The surface that the antibody covered on its target, a bacterial DUF1330 domain-containing protein, ran from a helical stretch through short loops to a neighbouring strand, mixing hydrophobic side chains with polar and charged ones.

Target sequence: MKVMMQVECRDWDHWKKAYDAHAPVRVGFQQDIFVGHEAENPNNVVLIVEIPSMEAMQEFMQRPDNAKAIADSGVNVESIKVTPLAD

Starting antibody Fv: VH: EVQLVQSGAEVKKPGSSVKVSCKASGYTLNFDLIHWVRQAPGQGLEWIGYIIIDFGFLKYAQKFQGRVTLTSDKSTSTAYMELSSLRSEDTAVYYCARSLWFSVSNIVWGQGTTVTVSS VL: DIQMTQSPSSLSASVGDRVTITCRASEHNDGSLSWYQQKPGKVPKLLIYNADTLQEGVPSRFSGSGSGTDFTLTISSLQPEDVATYYCQHRRRSLWTFGQGTRLEIK

Predicted starting complex, target first:
């Protein structure tokens, strides 16, 4: 299923570097369709991704190694919003 | 700041049912989990299940399957736990707790609801 | 379903003692384990998450360790306010499992 994620970060360049470094852990779980930010607000990250299910995403995001990577990336964890997409 | 406010104490007779509410405020995430946990007097914590208020996705602990019903009302940000066919061993404090779907460090507990089942 | 077994079920220790509580999982655990403190009449309070990460605002005398099936909560120097029941909790696909609890008292 496709989802859009909206995330506020402290710094786009720092976040993107951490995101790319963490890519091997996401292999087999998530396929990136779009990775960017709002044109006028670089710290407002936008992801469009393909995932197996919402349950699988919850399990993956709660893994200790993934939770630490999110915290270290400079994300405001209370800003994260997930929107399921339809086509 | 997230807050969970639960409905008041209940006294019930065996064989009846109880419905406890948990109203969430102060958050904007649409995939947060509302867990239900109970604790009988002098006993440990026992997980009942969870629901996602905005989407109605839920899971039950095997022990409670068939007796518990979790529901939600998105318009009021409220989760409900209904337990049927009450027995004296269902006497407990019932808690709701919010967890983030992507993190394990941001858990907020409701104040608890005492349910007493007695003749 | 995973089962979580705590040891000991209860213990008494003196102020200043090093206290160790263990939690054993029936299945291999990837470190999705938390420790909670609960005082009488209060809601549970998160102390440690992901096996070894201290929650913000929790005193540094609390620490967690372990992986796989064996996990440990340690209080390096017991304080009077640490009198409580301690629970481990495992999470898998957002399913929660609590250990049976360990009651800690001061001698």
């Amino acid at each position: 299923m496709k989802v859009m994620m909206q995330v506020e970060c402290r710094d786009w360049d720092h976040w993107k570097k951490a995101y790319d470094a963490h890519a091997p852990v996401r292999v087999g779980f998530q396929q990136d369709i779009f990775v960017g930010h709002e044109a006028e607000n670089p710290n407002n990250v936008v992801l469009i991704v393909e995932i197996p299910s919402m349950e699988a995403m919850q399990e993956f995001m709660q893994r200790p190694d993934n939770a630490k990577a999110i915290a270290d990336s400079g994300v405001n964890v209370e800003s994260i919003k997930v929107t399921p997409l339809a086509d | 700041e997230v807050q969970l406010v639960q409905s008041g104490a209940e006294v019930k007779k065996p064989g009846s049912s109880v419905k406890v509410s948990c109203k969430a405020s102060g958050y904007t995430l649409n995939f947060d989990l509302i867990h239900w946990v109970r604790q009988a007097p002098g006993q440990g914590l026992e997980w009942i299940g969870y629901i996602i208020i905005d989407f109605g996705f839920l899971k039950y602990a095997q022990k409670f399957q068939g007796r518990v019903t979790l529901t939600s009302d998105k318009s009021t940000s409220t989760a409900y736990m209904e337990l049927s066919s009450l027995r004296s061993e269902d006497t407990a404090v019932y808690y709701c707790a919010r967890s983030l779907w992507f993190s394990v460090s941001n858990i907020v507990w409701g104040q608890g609801t005492t349910v007493t089942v007695s003749s | 379903d995973i089962q979580m077994t705590q040891s000991p079920s209860s213990l008494s220790a003196s102020v200043g003692d090093r206290v160790t509580i263990t939690c054993r999982a029936s299945e291999h655990n990837d470190g999705s384990l938390s420790w909670y403190q609960q005082k009488p009449g209060k809601v549970p309070k998160l102390l440690i998450y992901n096996a070894d990460t201290l929650q913000e605002g929790v005193p540094s005398r609390f620490s967690g360790s372990g992986s796989g099936t064996d996990f440990t909560l340690t209080i390096s120097s017991l304080q009077p306010e640490d009198v409580a029941t301690y629970y481990c909790q495992h999470r898998r696909r957002s399913l929660w499992t609590f250990g049976q609890g360990t009651r800690l008292e001061i001698k």

Every structure and binding effect described here was predicted by computation, and none was measured. Numbering is sequential along each chain. Antibody residues are marked VH or VL, and unmarked residues belong to the target.

The first design made VL S94->G in CDR-L3. The starting antibody had no reliable pose, so the serine had no assignable contacts. The substitution was predicted to weaken binding. The variant could not be placed either, which left the drop unexplained.

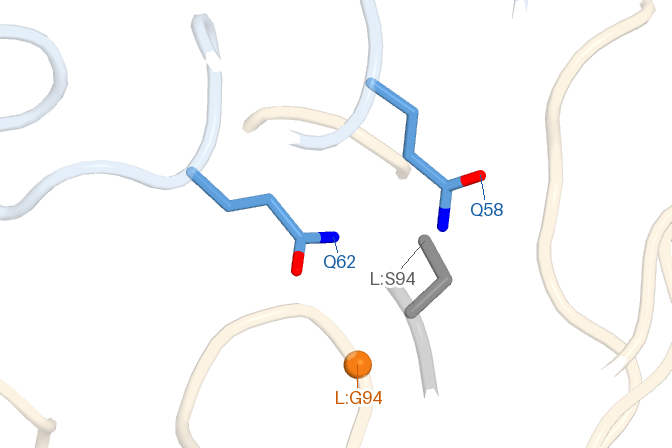
VL S94->G, with the old side chain in gray, the new one in orange, and target residues Q58 and Q62 in blue. In every panel, a dashed line is a polar contact in that particular model; the text counts only contacts that most of the models share.

VH F31->L/I52->S changed CDR-H1 and CDR-H2 of the same unplaced starting antibody. The pair greatly improved predicted binding, and this design became the current lead. VH L31 now nestled against M61, I80 and V82, while VH S52 made no lasting contact. Leucine plausibly suited that hydrophobic patch, but neither substitution was tested alone, so the credit belonged to both together.

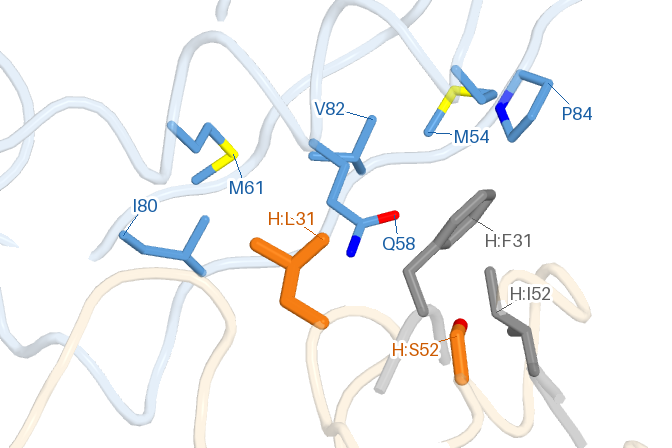
VH F31->L/I52->S, with target residues including M61, I80 and V82.

VH W101->H replaced a CDR-H3 tryptophan that lay against M57, Q58 and M61. This variant was expected to bind more weakly than the current lead. The histidine sat by V77 and E78 instead, and VH L31 lost M61 and I80. A smaller, more polar ring probably could not cover the methionines, and new hydrogen bonds elsewhere did not compensate.

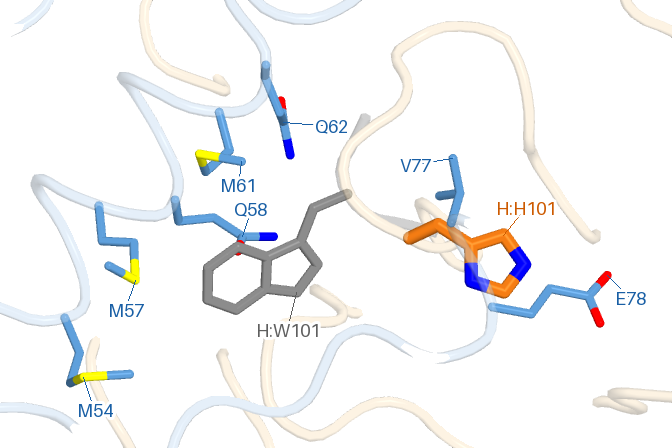
VH W101->H, with target residues including M57, M61, V77 and E78.

In CDR-H1, VH N30->G removed an asparagine that touched K81 and V82 and hydrogen-bonded to the V82 backbone. Predicted binding stayed about as it was, and the lead was kept. Glycine made no steady contact, suggesting that the asparagine's interactions were worth little overall.

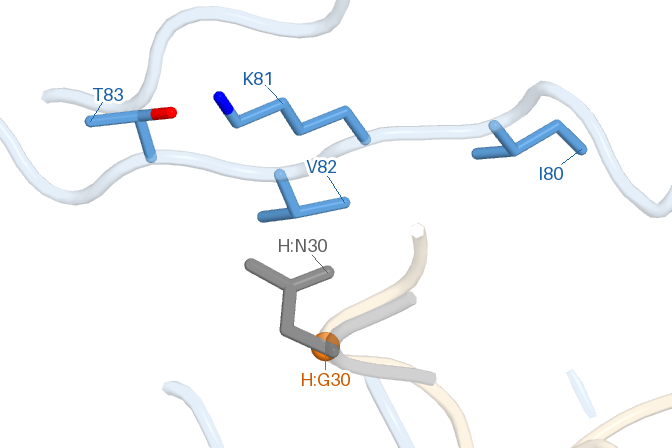
VH N30->G, with target residues I80 to T83.

VH N30->V/L100->W changed that asparagine again, along with a CDR-H3 leucine resting on V77. The pair weakened modelled binding. The valine only grazed V82, while the tryptophan reached V77 and E78 and made a backbone hydrogen bond to Q62. However, VH R98 lost its salt bridge to E78, and VH L31 lost M61. The added bulk may have disturbed its neighbours, though the two substitutions were not separated.

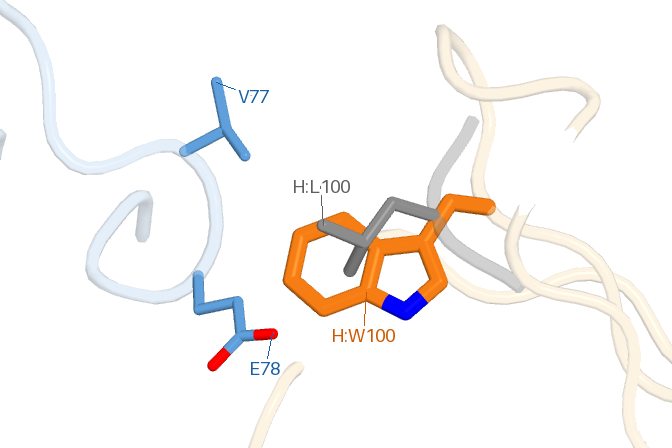
VH L100->W, with target residues V77 and E78.

VH L29->Y/F102->W enlarged two side chains. The leucine had touched E78, S79 and I80, and the phenylalanine M61, I70, V77 and I80. The variant was expected to bind about as tightly as the current lead, which was retained. The tyrosine kept only E78, and the tryptophan exchanged I70 for A67. VL R93 gained a salt bridge to E59 as VH R98 lost its own to E78, so gains and losses may have cancelled.

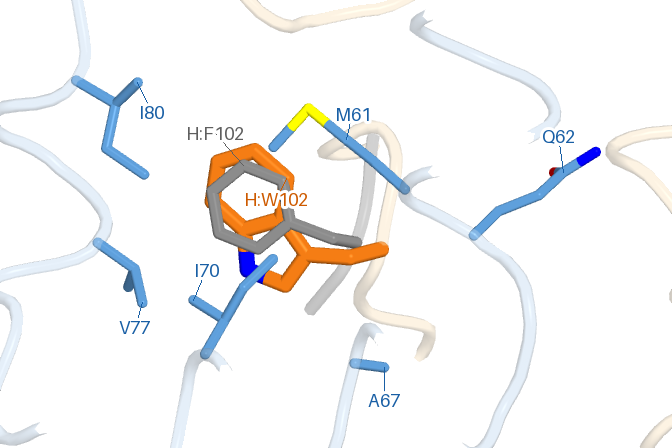
VH F102->W, with target residues including M61, A67, I70, V77 and I80.

VH F55->Y/R98->K altered a CDR-H2 phenylalanine lying on M54 and P84, and the CDR-H3 arginine paired with E78. These substitutions were predicted to weaken binding sharply. No dependable pose remained, so contacts could not show which was responsible.

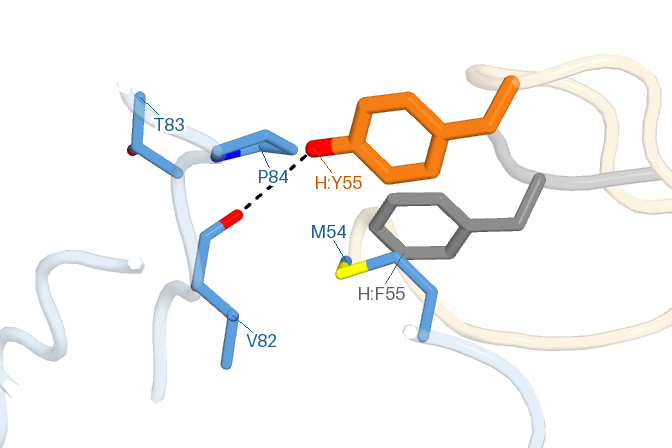
VH F55->Y, with target residues including M54, V82 and P84.

VH L31->Y put an aromatic ring in place of the leucine on M61, I80 and V82. It lowered predicted affinity. The pose shifted, the tyrosine kept only V82, and both the VH N30 hydrogen bond and the VH R98 salt bridge disappeared. The ring was probably too large for the space that leucine had filled.

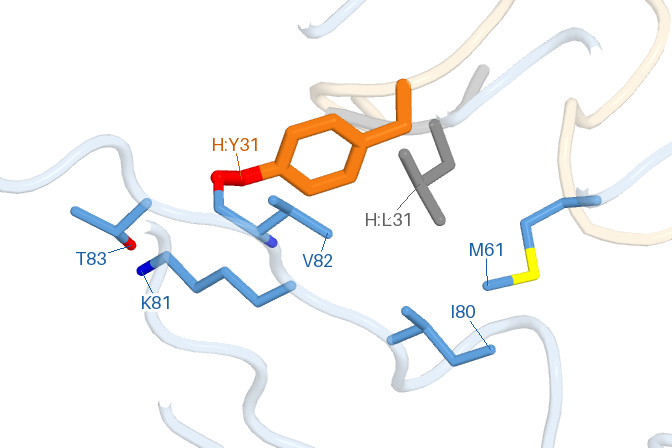
VH L31->Y, with target residues including M61, I80 and V82.

VH F55->E introduced a carboxylate where phenylalanine had covered M54 and P84. This variant was expected to bind far more weakly than the current lead. It had no trustworthy pose. A likely reason is that methionine and proline offer a charged group nothing to replace the water it must shed.

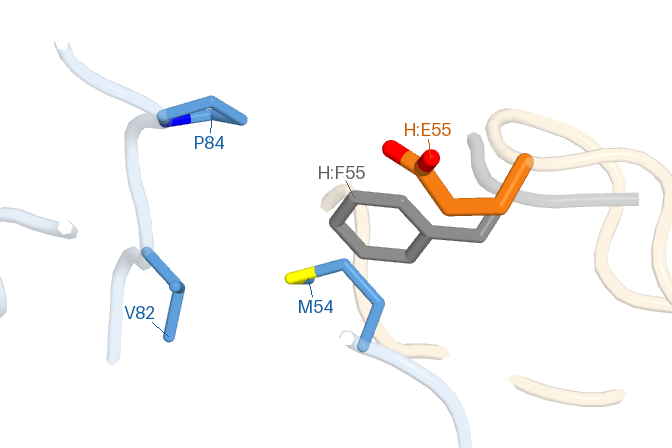
VH F55->E, with target residues M54, V82 and P84.

In CDR-H3, VH W101->R exchanged the tryptophan on M57, Q58 and M61 for a flexible, positively charged side chain. Predicted binding fell steeply. The arginine found no stable partner, VH L31 lost I80, and the VH R98 salt bridge broke. As with histidine, the methionines seemed to need a broad hydrophobic face.

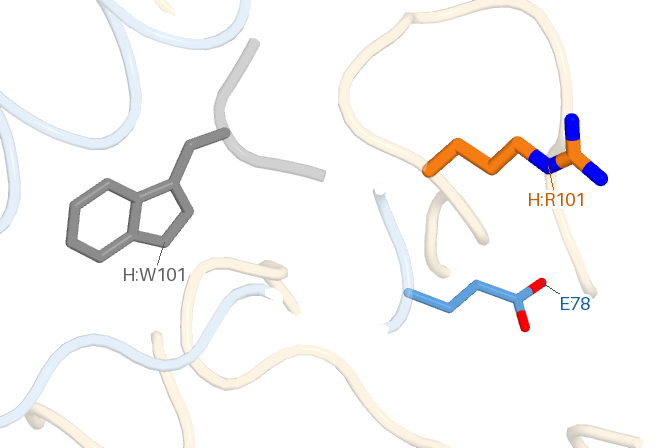
VH W101->R near target residue E78, with the old binder laid onto the new pose.

VH Y50->P replaced a CDR-H2 tyrosine that hydrogen-bonded to Q58. It weakened computed binding. Proline did not engage the target, and VH W101 lost M57. The cause could have been the missing hydrogen bond, the missing ring, or proline's constraint on the backbone.

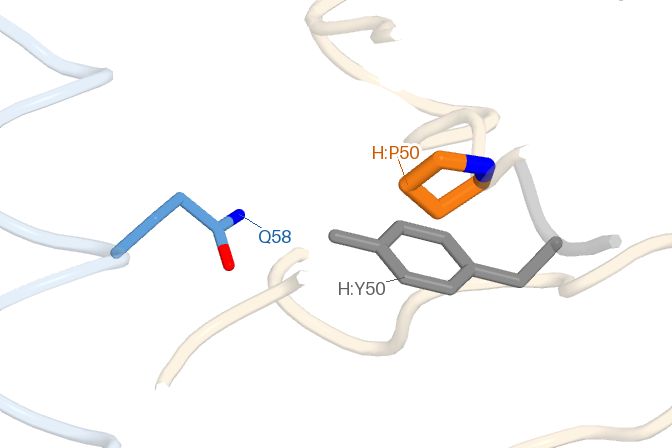
VH Y50->P, with target residue Q58.

VH F55->Y, now on its own, added a hydroxyl to the ring on M54 and P84. The variant was expected to bind about as well as the current lead, and was not carried forward. Tyrosine kept M54 but not P84, so an uncharged aromatic ring seemed sufficient here. The earlier collapse therefore pointed to VH R98->K, alone or in combination with the tyrosine.

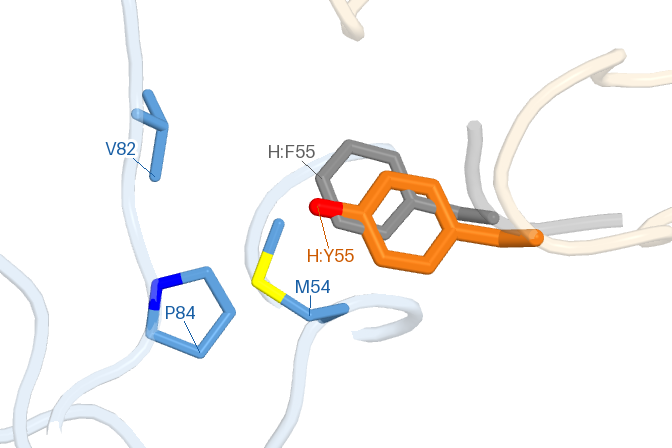
VH F55->Y, with target residues M54, V82 and P84.

In CDR-H1, VH L31->W placed the largest side chain at the site bounded by M61, I80 and V82. It was predicted to weaken binding greatly. Tryptophan kept those contacts and added M57, but VH W101 lost M57 and VH F102 lost I70. It apparently crowded the CDR-H3 aromatics, a reminder that one residue's extra contacts can come at its neighbours' expense.

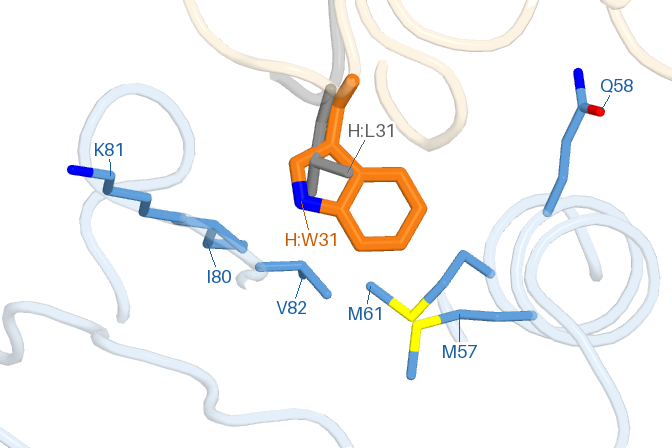
VH L31->W, with target residues including M57, M61, I80 and V82.

VH Y50->F removed just the hydroxyl that bonded to Q58. It had little effect on predicted binding, and the lead stood. Phenylalanine made no persistent target contact, and VL S94 lost its hydrogen bond to Q62. Both bonds seemed dispensable, so proline had more likely cost the ring's support or distorted the backbone.

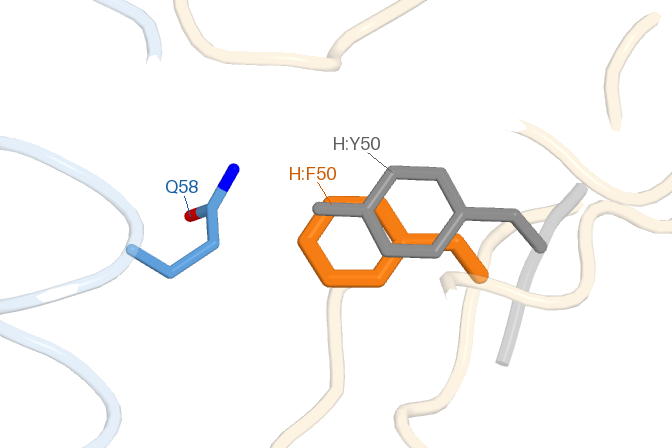
VH Y50->F, with target residue Q58.

VH F57->L trimmed a CDR-H2 side chain that lay against M54, E55 and Q58. The variant was expected to bind more tightly, and it became the current lead. Leucine touched the same residues. It may have fitted the helix surface more comfortably, but the contacts did not explain the gain.

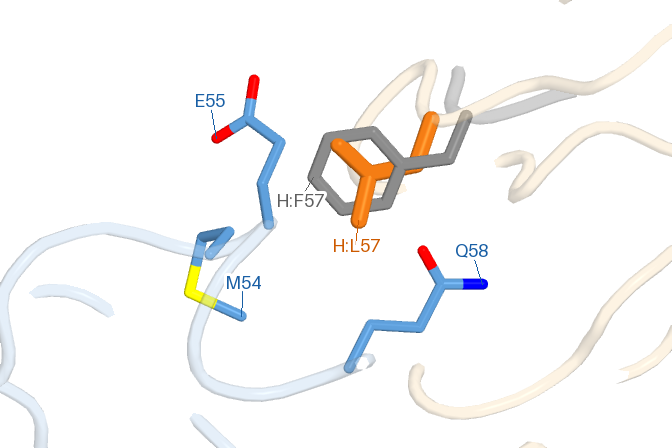
VH F57->L, with target residues M54, E55 and Q58.

In CDR-H1, VH L29->S replaced a leucine that, in this lead, touched only E78. The substitution strengthened predicted binding and was kept. Serine retained that contact, formed a backbone-to-backbone hydrogen bond with E78, and bonded to the I80 backbone. VH T28 also gained a hydrogen bond to the E78 backbone. The small polar residue probably let the loop settle along the target's main chain, outweighing lost contacts between VH N30 and V82 and between VH W101 and Q62.

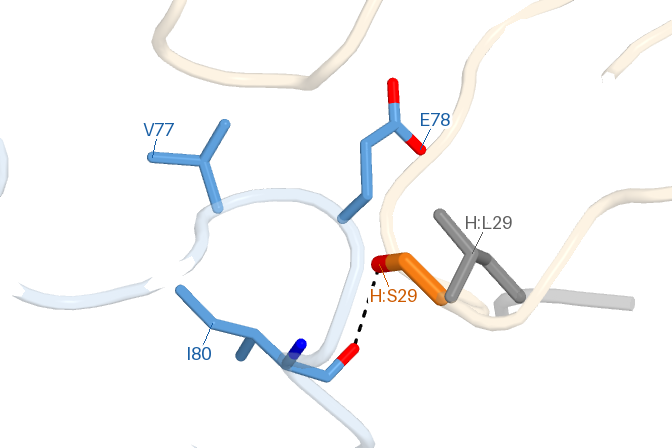
VH L29->S, with target residues V77, E78 and I80.

This design, carrying VH L29->S/F31->L/I52->S/F57->L, was the best overall. It had a confidently modelled interface and was predicted to bind far better than the starting antibody.

Its sequence: VH: EVQLVQSGAEVKKPGSSVKVSCKASGYTSNLDLIHWVRQAPGQGLEWIGYISIDFGLLKYAQKFQGRVTLTSDKSTSTAYMELSSLRSEDTAVYYCARSLWFSVSNIVWGQGTTVTVSS VL: DIQMTQSPSSLSASVGDRVTITCRASEHNDGSLSWYQQKPGKVPKLLIYNADTLQEGVPSRFSGSGSGTDFTLTISSLQPEDVATYYCQHRRRSLWTFGQGTRLEIK

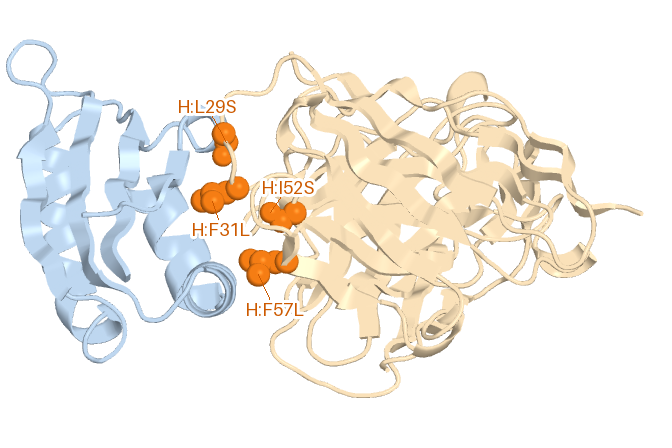
The whole final complex, with the target in pale blue, the binder in pale orange, and the side chains that differ from the start as orange spheres.

The predictions favored a well-fitted hydrophobic core around M61. It used leucine at VH 31 against M61, I80 and V82, tryptophan at VH 101 across M54, M57, Q58 and M61, and an aromatic at VH 102 toward V77 and I80. Beside it, they favored an uncharged ring at VH 55 on M54, leucine at VH 57 on the same helix, and an aromatic at VH 50. Along the edge, serine at VH 29 bonded to the backbone of E78 and I80, and arginine at VH 98, paired with E78, appeared worth keeping. The hydrogen bonds from VH N30 and VH Y50 mattered little. The predictions argued against bulky aromatics at VH 31, histidine or arginine at VH 101, glutamate at VH 55, and proline at VH 50.